Client: The target is a bacterial 3-oxoacyl-ACP synthase: MTLPKFLLADNSNFPEDIFVLHTEFPRFVINLKDDEIEWFEDLTGEKEEDIATELADLMDKAGAFYDEEIKQYE

The starting antibody Fv, numbered sequentially along each chain, is: VH: EVQLQQSGAELARPGASVKLSCKASGYDFILDVIQWVKQRPGQGLEWIGAISLYRGKARYIQNFKGKATLTADKSSSTAYMQLSSLASEDSAVYYCARWSILSQSYDLDYWGQGTSVTVSS VL: DIVMTQSPASLSMAIGEKVTIRCITSTDAGRNLNWYQQKPGEPPKLLISEANKLQPGVPSRFSSSGYGTDFVFTIENMLSEDVADYYCLQYDGRTTTFGGGTKLEIK

Consultant: Every effect described here rests on a computed score for a predicted interface, so neither structures nor outcomes are measured.

Client: What does heavy K57Y do?

Consultant: It ranks lower than the starting design, which remains the reference. The CDR-H2 lysine lies against target D34 and D35, and its backbone hydrogen-bonds to D35. Tyrosine cannot be placed reliably, so losing a positive charge beside these acids is only a tentative explanation.

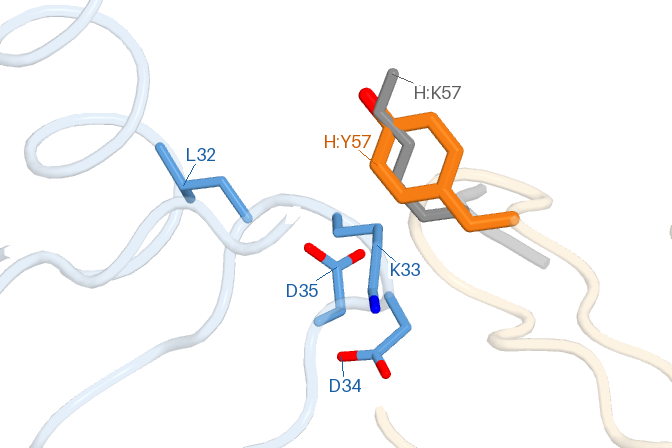
Heavy K57Y is shown near target D34 and D35, with the old side chain gray, the new one orange and target residues blue. Here and below, any dashes link polar atoms that lie close in one sampled model; some don't hold up in repeat predictions, and the text doesn't count them.

Client: And heavy W99R, in CDR-H3?

Consultant: This design comes out ahead in the prediction and becomes the reference. Tryptophan has no consistent partner, whereas arginine forms a salt bridge with target E36, the likely source of the gain. Elsewhere, heavy Y54 trades a hydrogen bond to the target D35 backbone for one to D60, and heavy I30 loses touch with target A52 and A56.

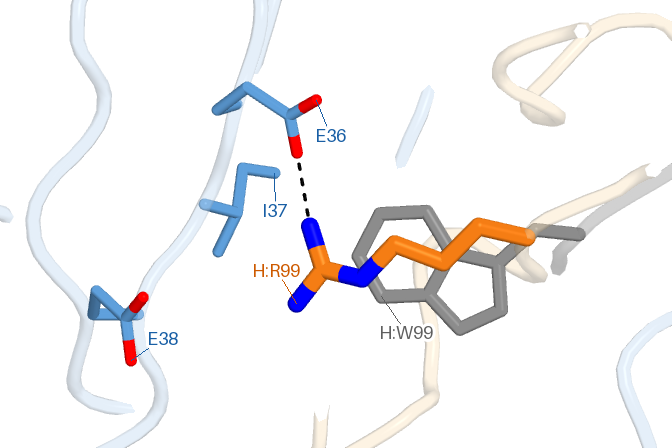
Heavy W99R is shown with target E36, I37 and E38.

Client: What about heavy I101R, in the same loop?

Consultant: It is predicted to be neutral, so isoleucine stays. Arginine gives up contact with target I37 but lies along D35, L55 and M59 and hydrogen-bonds to the D35 backbone. The main-chain bond to target W39 persists. The gains and losses may simply cancel.

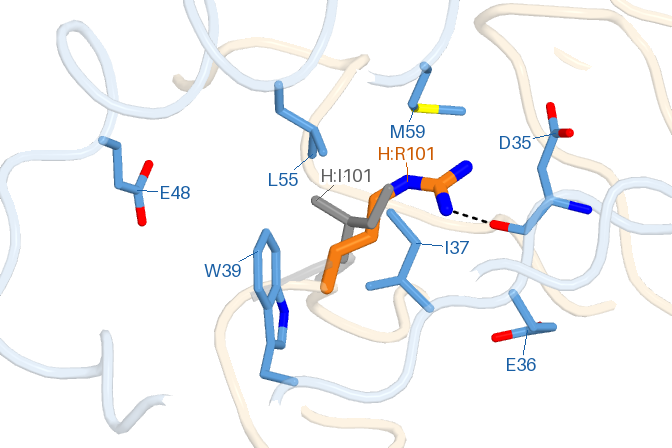
Heavy I101R appears among target D35, I37, W39, L55 and M59.

Client: How does light R94Y fare?

Consultant: It is inferior by the score and is dropped. This CDR-L3 arginine pairs with target D17, although it sits near the positive K33. Tyrosine touches and hydrogen-bonds to K33, which apparently does not repay the lost salt bridge.

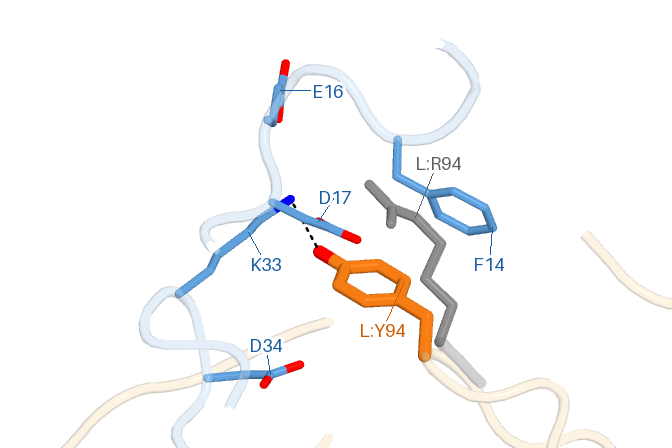
Light R94Y is shown with target D17 and K33.

Client: And heavy L102H?

Consultant: That design falls behind the reference in the prediction. The CDR-H3 leucine rests against E48 and I51 on a target helix. Histidine keeps the E48 contact and hydrogen-bonds to the target E46 backbone, but loses I51. A polar ring probably suits this patch less well than an aliphatic side chain.

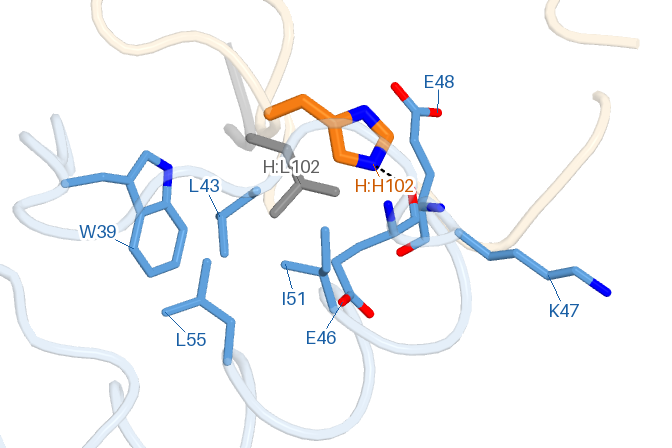
Heavy L102H appears beside target E46, E48 and I51.

Client: What happens with heavy Q104F?

Consultant: The replacement is predicted to be deleterious and is not kept. Glutamine, in CDR-H3, hydrogen-bonds to the backbone of target E41. Phenylalanine leans on target W39 and E41, but its ring cannot supply that bond, which seems to matter more.

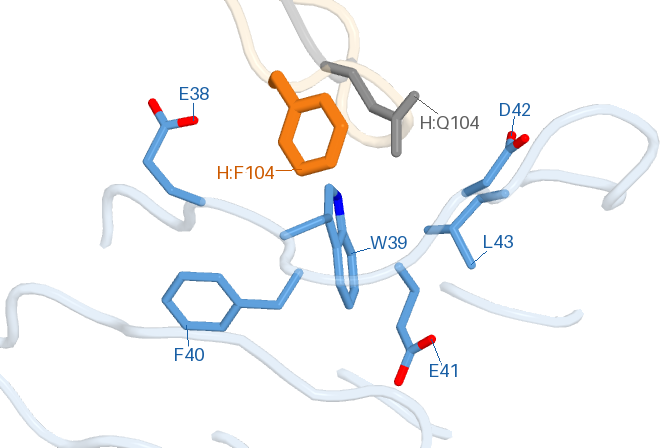
Heavy Q104F is shown with target W39 and E41.

Client: What about heavy I101L?

Consultant: It is superior by the score and joins heavy W99R in the reference. Moving the side chain's branch point shifts its contacts from target I37 to E36 and M59, preserving the backbone bond to W39. Heavy L102 also reaches target A52, while target E48 loses both an unfavorable approach to heavy D32 and a salt bridge with heavy R98. Better nonpolar fit is plausible, though touching M59 cannot be the whole story, since arginine does that too.

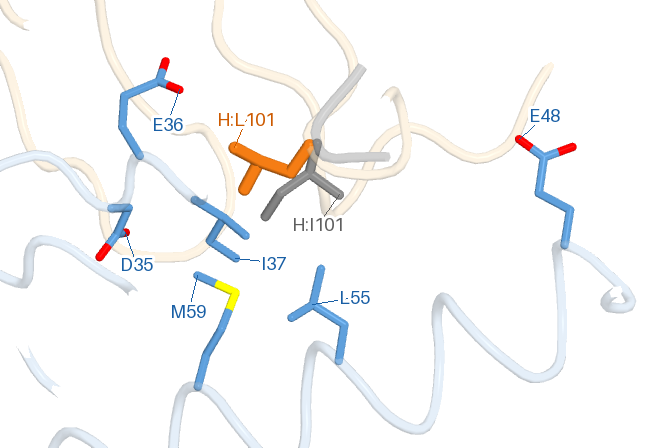
Heavy I101L appears among target E36, I37 and M59.

Client: And heavy S103H?

Consultant: It ranks level with the reference, which stays as it is. The CDR-H3 serine only grazes target W39, while histidine hydrogen-bonds to target E48. That bond may do little more than replace bonds to water.

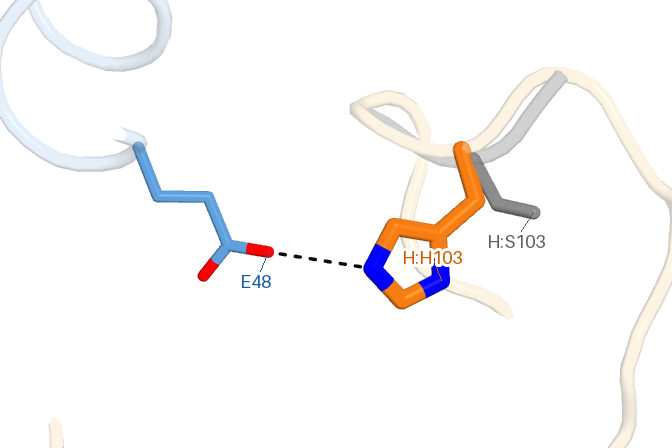
Heavy S103H is shown with target E48.

Client: How does heavy R59H do?

Consultant: The design ranks lower, so arginine stays. From CDR-H2, it forms salt bridges with target D34 and E36. Histidine, shorter and mostly uncharged, merely touches D34, suggesting that this acidic patch calls for reach and positive charge.

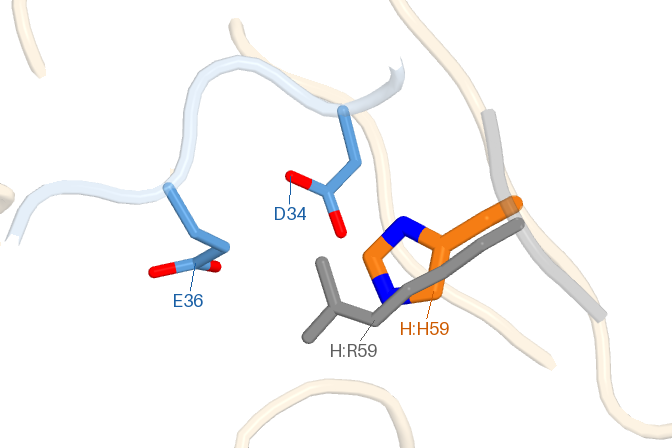
Heavy R59H appears beside target D34 and E36.

Client: What does heavy R99E do?

Consultant: It comes out behind in the prediction and is discarded. In the reference, arginine pairs with target E36 and hydrogen-bonds to the I37 backbone. Glutamate loses these interactions and puts a negative charge beside E36. New hydrogen bonds from heavy Y106 to target I37 and E38 apparently cannot compensate.

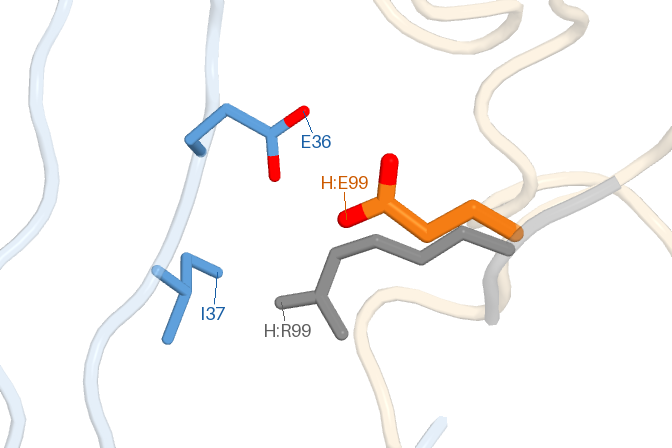
Heavy R99E is shown with target E36 and I37.

Client: And heavy L31V, in CDR-H1?

Consultant: This replacement is predicted to be beneficial and is carried into the reference. The smaller valine touches the same helical target residues as leucine: A52, L55 and A56. Nearby, heavy R55 gains contact with target M59, while heavy Y54 and R55 lose hydrogen bonds to the target backbone. These contacts do not clearly explain the gain.

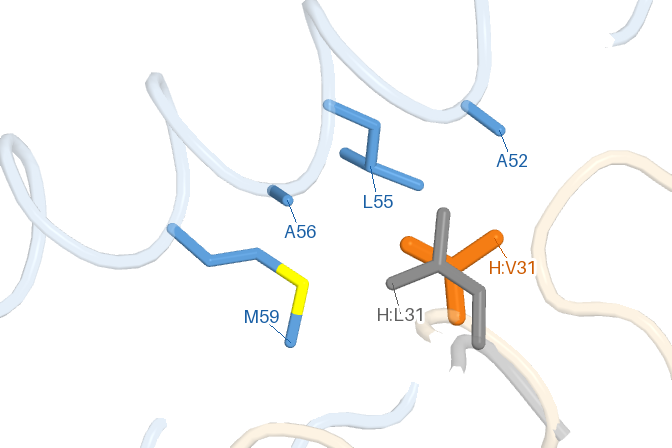
Heavy L31V appears beside target A52, L55 and A56.

Client: What about heavy D28N?

Consultant: By the score it is about equal, and the reference stands. The CDR-H1 aspartate has no stable partner in the reference, and asparagine only brushes target E49 and T53. Charge probably matters little at this edge of the interface.

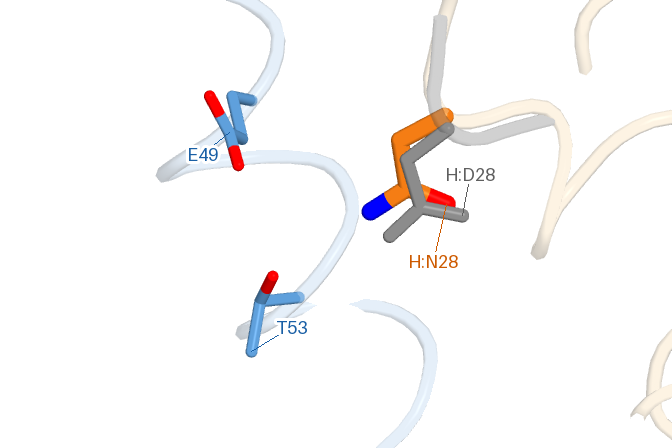
Heavy D28N is shown with target E49 and T53.

Client: And heavy S103T?

Consultant: The predicted effect is neutral, so serine remains. Both residues just skim target W39, and threonine's extra methyl group finds no new partner.

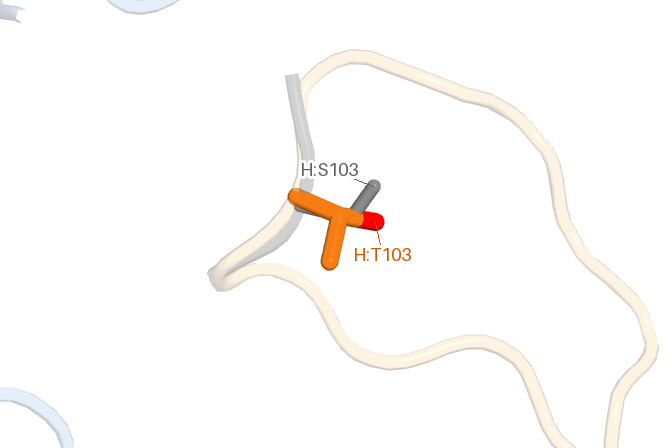
Heavy S103T is shown with no target residue close enough to draw.

Client: How does light R94V fare?

Consultant: It ranks below the reference and is set aside. Arginine here lies against target F14 and pairs with D17, whereas the short valine makes no lasting contact. As with tyrosine, relieving repulsion from target K33 seems not to be worth the salt bridge.

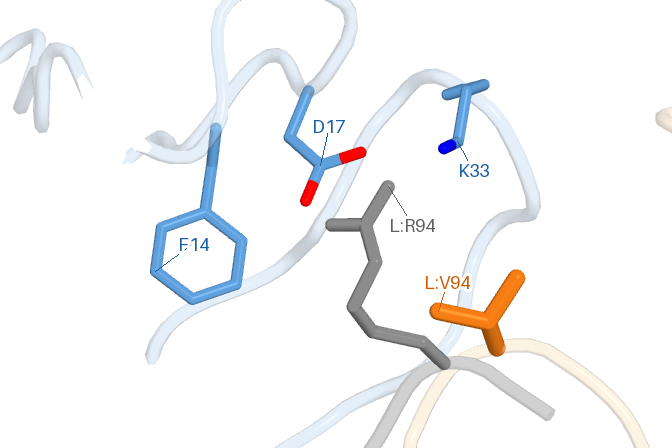
Light R94V appears with target F14, D17 and K33.

Client: What happens with heavy L102Y?

Consultant: The design is inferior by the score, so leucine is retained. Leucine fits against target E48, I51 and A52. Tyrosine spreads over target L43, E46, E48 and I51 and hydrogen-bonds to the backbone, but leaves A52. Heavy R99 and L101 also lose their close fit against target E36. With histidine's result, this suggests that polar rings suit the site poorly even when they add contacts.

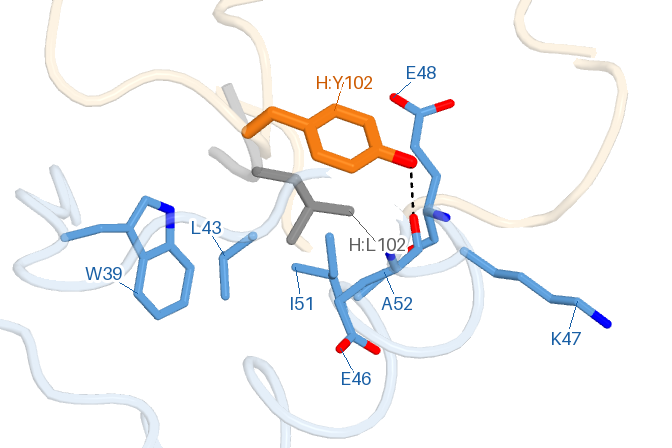
Heavy L102Y is shown among target L43, E46, E48, I51 and A52.

Client: And heavy R55N?

Consultant: It comes out far behind in the prediction and is not adopted. The CDR-H2 arginine forms a salt bridge with target D35 and extends to M59. Asparagine still touches D35 and hydrogen-bonds to it, but lacks the charge and the reach, which probably explains the drop. Heavy K57 picks up a salt bridge to target D35 without rescuing the design.

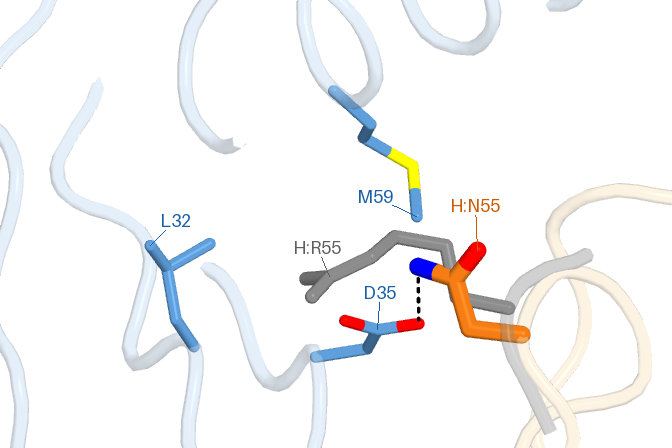
Heavy R55N appears beside target D35 and M59.

Client: Which design is best overall?

Consultant: Heavy L31V + W99R + I101L, which ranks far higher than the start and has a confidently predicted interface: VH: EVQLQQSGAELARPGASVKLSCKASGYDFIVDVIQWVKQRPGQGLEWIGAISLYRGKARYIQNFKGKATLTADKSSSTAYMQLSSLASEDSAVYYCARRSLLSQSYDLDYWGQGTSVTVSS VL: DIVMTQSPASLSMAIGEKVTIRCITSTDAGRNLNWYQQKPGEPPKLLISEANKLQPGVPSRFSSSGYGTDFVFTIENMLSEDVADYYCLQYDGRTTTFGGGTKLEIK

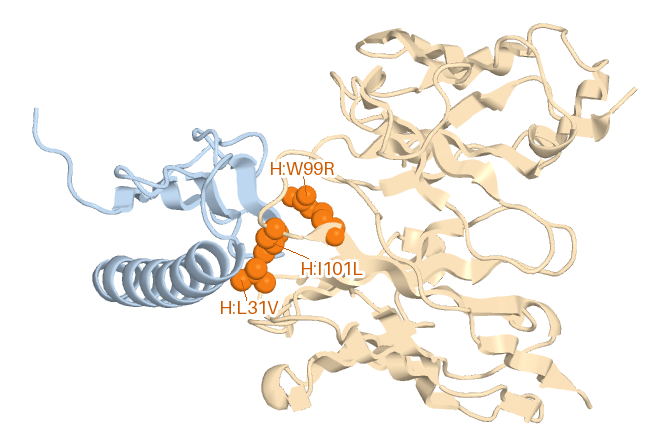
The whole final complex shows the target in pale blue and the binder in pale orange, with heavy L31V + W99R + I101L as orange spheres.

Client: What does this target want from a binder?

Consultant: The predictions favor long, positive side chains facing its acids: heavy R55 at target D35, heavy R59 at D34 and E36, heavy R99 at E36, heavy K57 beside D34 and D35, and light R94 at D17.

They also favor aliphatic residues along the target's helix and neighboring strand: heavy V31 against A52, L55 and A56, heavy L101 against E36, I37 and M59 with its backbone bonded to W39, and heavy L102 against E48, I51 and A52. At heavy 104, they prefer glutamine, which can hydrogen-bond to the target E41 backbone. Heavy S52 and Y54 hydrogen-bond to target D35 and D60 respectively, though their importance is untested. Heavy 28 and 103 tolerate the replacements tried.

The predictions argue against removing those positive charges, especially at heavy 55, placing an acid opposite target E36, or putting rings at heavy 102 and 104.